# Shaping a minibinder for a DUF4258 protein

The target is a DUF4258 domain-containing protein from Oscillatoriophycideae.

Target sequence: MNFKLSFHAQEQLATRALPLYLVEMVLENPQQIVESEGAKVYQSQFDYNGKMQLLRVVVNDQVDPMVVVTIYVTSKIDKYWSRKS

Starting minibinder: MSEFARKLSDYFTEEELDRFSERELEVLAEALEAAKEFGKLGNRADVFQAFKDFVAEVIKRRGIEDDERMERIMIAIVVLWNRYMAKLAR

All structures here are computer models, and the effects on binding are estimates that no experiment has tested.

## Helices 4 and 5 against the target's strands

Is a candidate with R19P, Q49R, E68P and E71R a tighter or a looser binder than the starting design? Much looser, by prediction. Originally, the binder's R19 pairs with target E37, its Q49 rests on target S6, and its E68 and E71 form salt bridges, the first with target K76 and K79 and the second with target R56. The candidate cannot be placed reliably on the target. Prolines in helices and an arginine facing another arginine are plausible causes, but their effects cannot be separated.

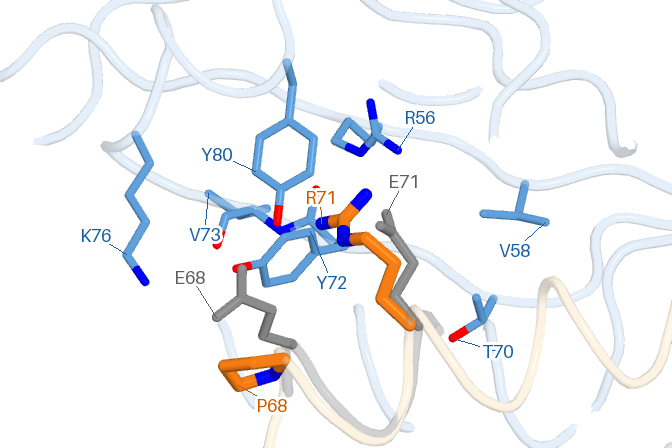
E71R and E68P laid onto the earlier pose, with old side chains gray, new ones orange, and target residues, including R56, Y72 and K76, blue. The close-ups each come from a single predicted structure, whose polar contacts are dashed; the text goes by what most predictions agree on, which may be fewer bonds.

Is complex formation favoured or disfavoured by F48V? Strongly disfavoured, the prediction says. F48, on binder helix 4, lies against the target's N60, V67 and V69, and with valine no dependable binding arrangement emerges. In this sequence, the smaller side chain may leave too much of that surface uncovered.

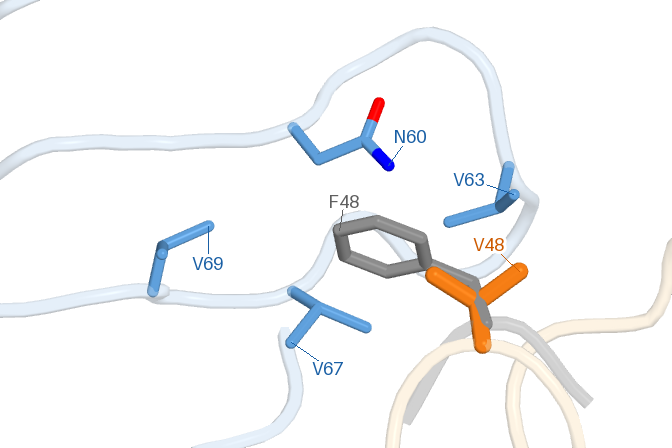
F48V beside target N60, V63, V67 and V69.

If you can afford only candidates expected to improve binding, does V79W qualify? It doesn't; predicted binding drops sharply. V79, on binder helix 5, sits against the target's G38, and tryptophan reaches target E37 as well. Touching more does not guarantee a better fit, and the large ring may crowd this loop.

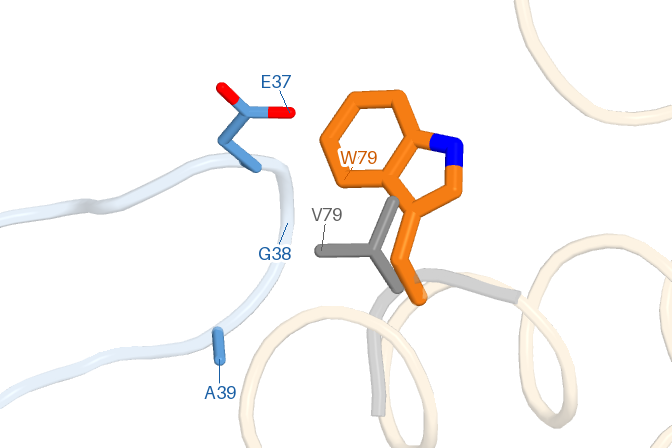
V79W next to target E37, G38 and A39.

Gain, loss or no change from E71Y? A predicted loss. Like the glutamate it replaces on helix 5, tyrosine lies against the target's R56, V58 and Y72, but the salt bridge to R56 becomes a hydrogen bond. A neutral ring is probably a poorer partner for that positive charge.

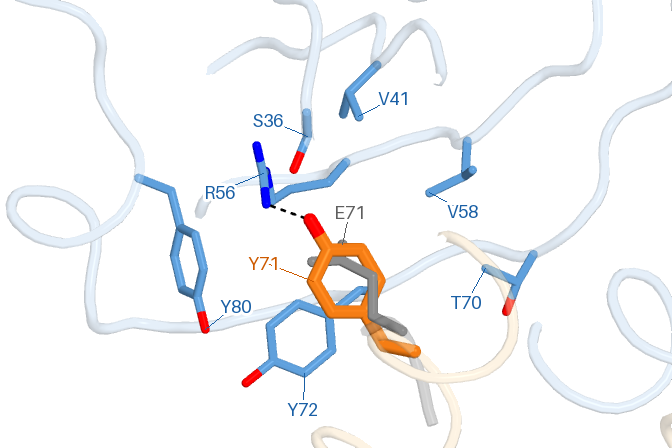
E71Y among target R56, V58, T70 and Y72.

Would R44H, D67N, E71R and V79A together compromise the binder's hold? Yes, the modelled hold is far weaker. The substitutions remove the acids that pair with target R16 and R56, shrink the side chain against target G38, and alter a loop residue that only grazes target V63. No trustworthy complex results, so lost charge pairing is only a possible explanation.

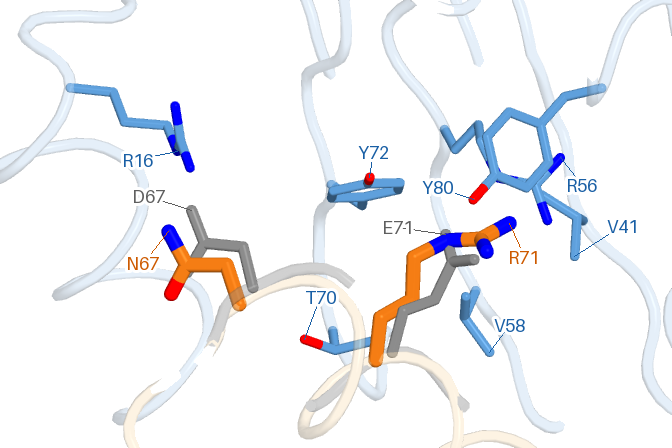
E71R and D67N laid onto the earlier pose, near target R16, R56 and Y72.

## The target's loops and N-terminal stretch

The starting design is still the best design so far, so does A45I improve on it? No, predicted binding declines steeply. A45, early in binder helix 4, nestles against the target's K4, V63 and P65. Isoleucine keeps these neighbours and adds target V67, while the binder's Q49 shifts from target S6 to V67. That shift suggests that this much bulk nudges the helix out of place.

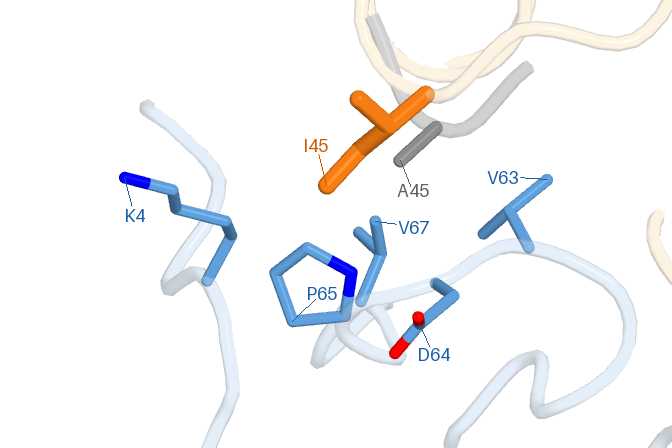
A45I with target K4, V63, P65 and V67.

Does I75W make a tighter or a looser binder? A far looser one is predicted. I75, on binder helix 5, fits against the target's strand residues S36 and V58. The tryptophan candidate has no reliable placement, perhaps because its ring is too large for the space between helix and strands.

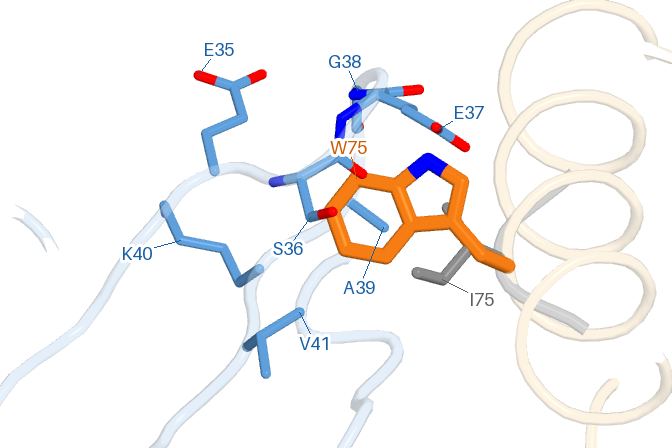
I75W laid onto the earlier pose, beside target S36, E37, G38 and A39.

Does D53N favour or disfavour the complex? It favours it in the prediction. On binder helix 4, D53 only brushes the target's S6, F7 and H8, and asparagine brushes S6 alone. The binder's Q49 and M74 also lose contact with target S6 and H8, respectively. These contacts do not explain the gain, though shedding a negative charge may help. The D53N candidate becomes the best design so far.

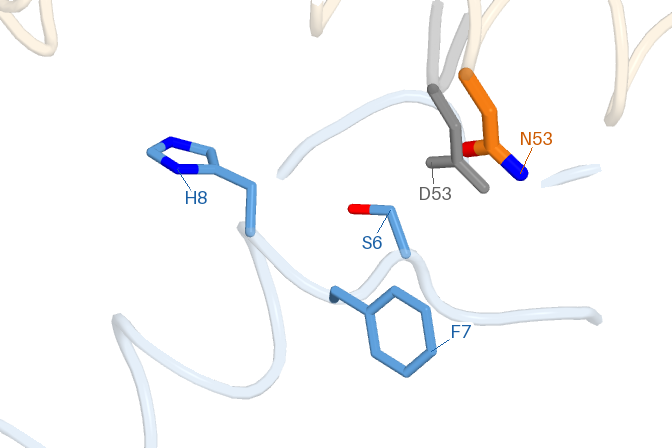
D53N near target S6, F7 and H8.

On a budget reserved for improvements, do A45I, I75F, V78M and N82Y together earn a place? They don't; computed binding falls a long way. All four enlarge side chains that already meet the target. Among them, the binder's V78 sits against target A39, N60 and V69, and its N82 hydrogen-bonds to that same N60. Overcrowding is a reasonable guess, but there is no dependable complex to inspect.

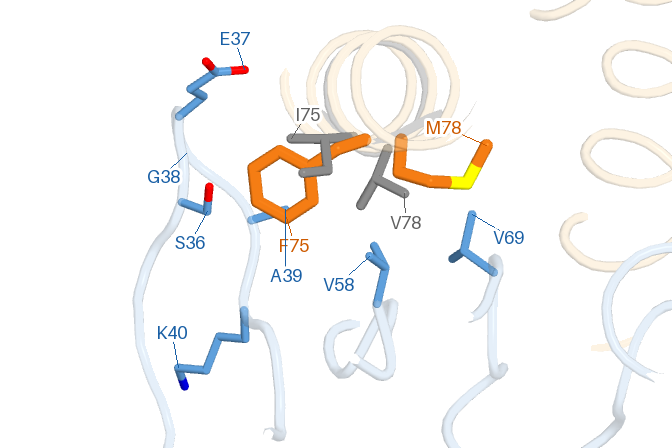
I75F and V78M laid onto the earlier pose, with target S36, A39, V58 and V69.

## The acidic end of helix 5 and the middle of helix 4

Does E68L bring a gain, a loss or no change? A large predicted loss. The binder's E68 forms salt bridges with target K76 and K79, hydrogen-bonds to target Y80 and leans on target Y72. Leucine makes no lasting contact, and the binder's D67 and E71 fit less closely against target Y72 and R56, respectively. In this design, the glutamate appears to steady the end of the helix.

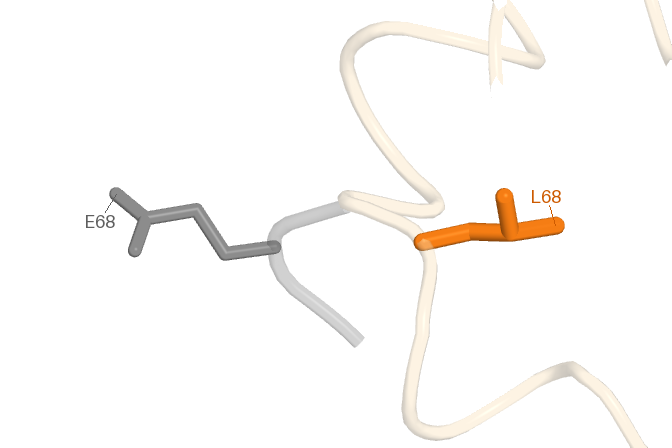
E68L, with the old binder laid onto the new pose and no target residue close enough to be drawn.

Are N43H, Q49D, D67P and E71D likely to weaken the binder's grip? Yes, the predicted grip is much weaker. Proline gives up the binder D67 contacts with target Q12 and Y72. The shorter acid at 71 loses its salt bridge to target R56 and hydrogen-bonds to target T70 instead. Binder position 49 keeps target K4 and adds S6, while loop position 43 remains peripheral. Other helix 5 contacts slip too, which points to trouble there without singling out a substitution.

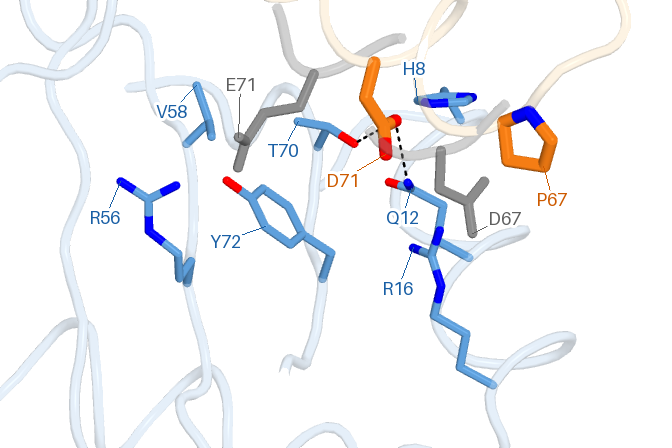
E71D and D67P with target Q12, R56, T70 and Y72.

Compared with the best design so far, does the K52A candidate bind better? Yes, predicted binding improves greatly. The lysine on helix 4 lies against target V67 and V69, whereas alanine scarcely reaches V69. However, the binder's Q49 and N53 gain hydrogen bonds to the backbone of target L5 and F7, respectively, and its A45 gains contact with target K4. Removing a long, charged side chain seems to let the helix settle closer. K52A is carried forward with D53N.

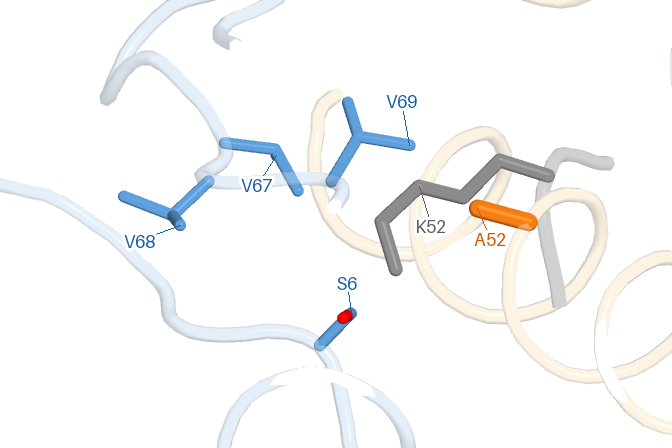
K52A opposite target S6, V67 and V69.

Is binding tighter or looser with A56S, E68L, E71D and V79T? Neither; predicted affinity roughly matches the best design so far, which stays in place. The binder's salt bridges from 68 and 71 disappear, and serine at 56 only skims target H8, where alanine sat snugly. Threonine at 79 stays against target G38 and adds a hydrogen bond to the backbone of target E37. E68L was costly alone, so either its companions compensate or the design with K52A depends less on that glutamate.

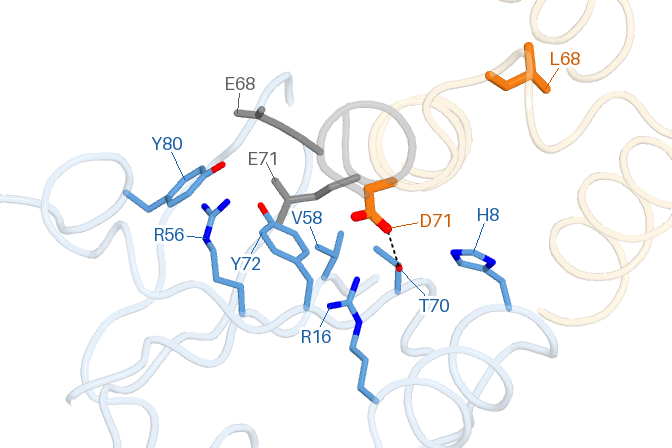
E71D and E68L near target R56, T70, Y72 and Y80.

Is complex formation helped or hindered by D46M, F48D, E68N and E71P? Severely hindered, according to the prediction, with no reliable placement. The binder's D46 had only a glancing contact with target K4. The other substitutions put a charge where phenylalanine met target V67 and V69, remove two salt-bridging glutamates and set a proline in helix 5. Any of these could contribute.

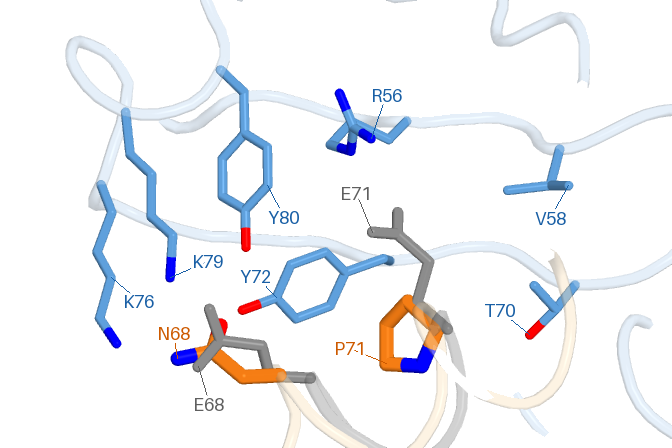
E71P and E68N laid onto the earlier pose, with target R56, Y72, K76 and K79.

## The start of helix 4 and the rim of the interface

With funds only for stronger predicted binders, would you order the candidate with R44S, F48V, A56G and I77Q? You would; computed binding goes up. Valine at 48 keeps target N60 and V67 and trades target V69 for V63. The binder's A52 now rests on target V69, which its new Q77 also brushes, where isoleucine had no lasting contact. Binder position 44 still grazes target V63, and glycine at 56 eases away from target H8. Elsewhere, the binder's D46 gains a salt bridge with target K4.

F48V alone was very costly in the starting design, so its effect evidently depends on its surroundings, possibly including the alanine now at 52. No single substitution can take the credit, and all four join the best design so far.

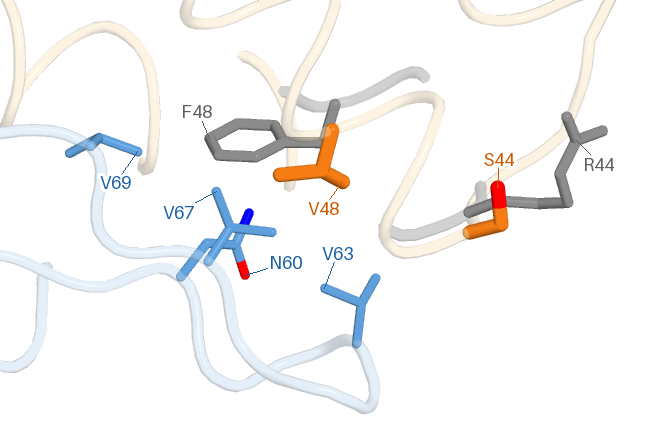
F48V and R44S with target N60, V63, V67 and V69.

Gain, loss or no change from R19N? Essentially no predicted change. R19, on binder helix 2, forms a salt bridge with target E37, while asparagine has no persistent partner. The pair seems to contribute little, as is common for salt bridges exposed to water. The design keeps its arginine.

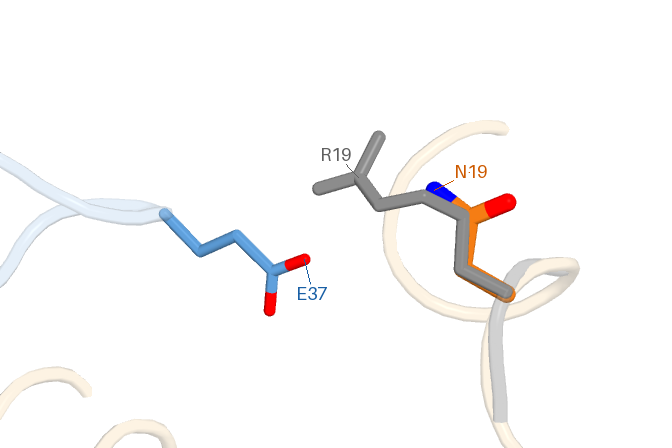
R19N and target E37.

Would A45V compromise the hold on the target? Unlikely; the modelled hold stays about the same. Valine meets target K4, V63 and P65 just as alanine does, although the binder's E71 lies less closely against target R56. The site appears to accept modest extra bulk without rewarding it, bearing in mind that isoleucine was tried in a different sequence. Alanine stays.

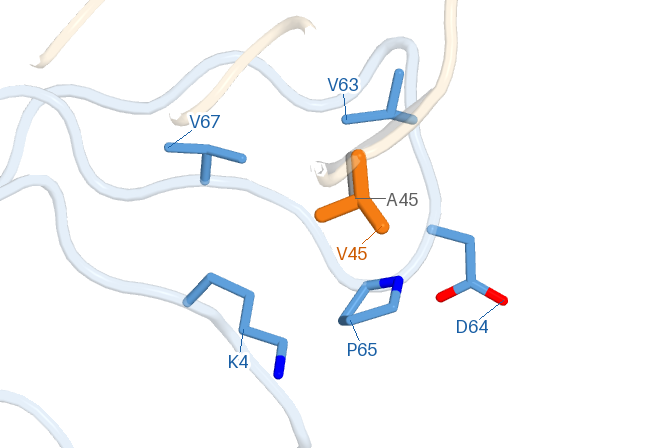
A45V against target K4, V63 and P65.

Does the N43Q candidate improve on the best design so far? No, predicted binding is on a par. Both amides in this binder loop make only faint contact with target V63, so the extra length apparently finds nothing useful. The substitution is left behind.

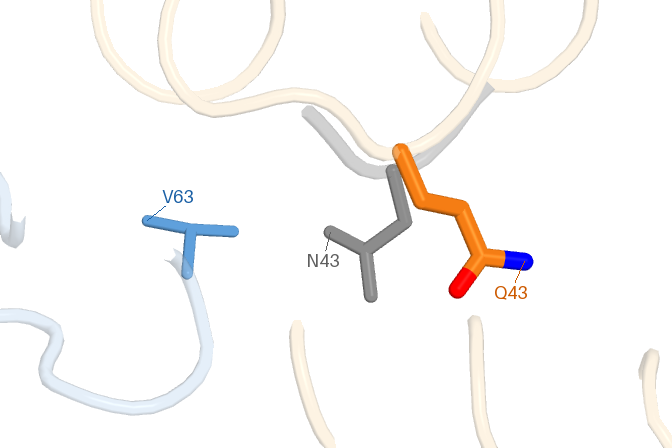
N43Q near target V63.

Is the D67A candidate a tighter or a looser binder? Neither; its computed affinity is about the same. Alanine on helix 5 loses the salt bridge to target R16 but stays against target Y72, and the binder's M70 gains contact with target Q12. The bridge may be dispensable, or the new contact may offset it. The design retains its aspartate.

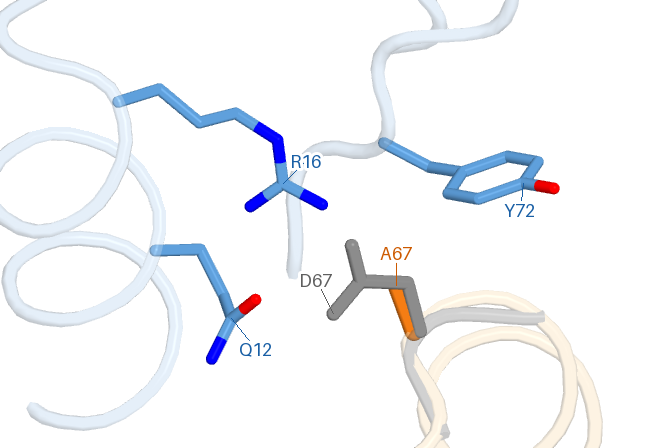
D67A with target Q12, R16 and Y72.

## The whole interface

The best design overall carries R44S, F48V, K52A, D53N, A56G and I77Q. It is predicted to bind far better than the starting design, and its interface is modelled with confidence.

Final sequence: MSEFARKLSDYFTEEELDRFSERELEVLAEALEAAKEFGKLGNSADVVQAFANFVGEVIKRRGIEDDERMERIMIAQVVLWNRYMAKLAR

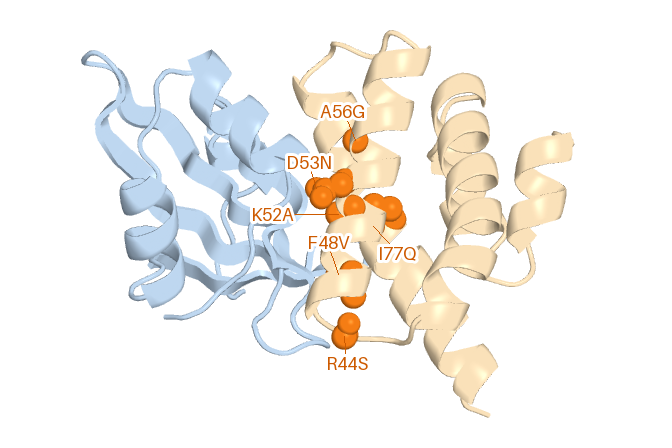
The whole final complex, with the target pale blue, the binder pale orange, and side chains that differ from the start as orange spheres.

What does this target want from a binder? The predictions favour two helices lying close against its strands and neighbouring loops. On binder helix 4, that means alanine or valine at 45, alanine over lysine at 52, and asparagine over aspartate at 53. In this arrangement, the binder's Q49 and N53 hydrogen-bond to the target's backbone, and its D46 pairs with target K4. Position 48 suits a hydrophobic side chain whose size depends on context: phenylalanine in the starting sequence, with valine accommodated in the final one.

On binder helix 5, the favoured designs keep moderately sized hydrophobic residues, M70, M74, I75, V78 and V79, against the target surface around H8, G38, V58 and V69, with an asparagine at 82 bonding to target N60. Glutamates at 68 and 71 are the safer choices opposite target K76, K79 and R56, although one combination replaces both without a net predicted cost. The binder's salt bridges from 19 and 67 appear individually expendable.

The predictions argue against isoleucine at binder position 45, tryptophan at 75 or 79, and tyrosine at 71. Prolines in the helices and arginine at 71 also look risky, though they appear only alongside other substitutions.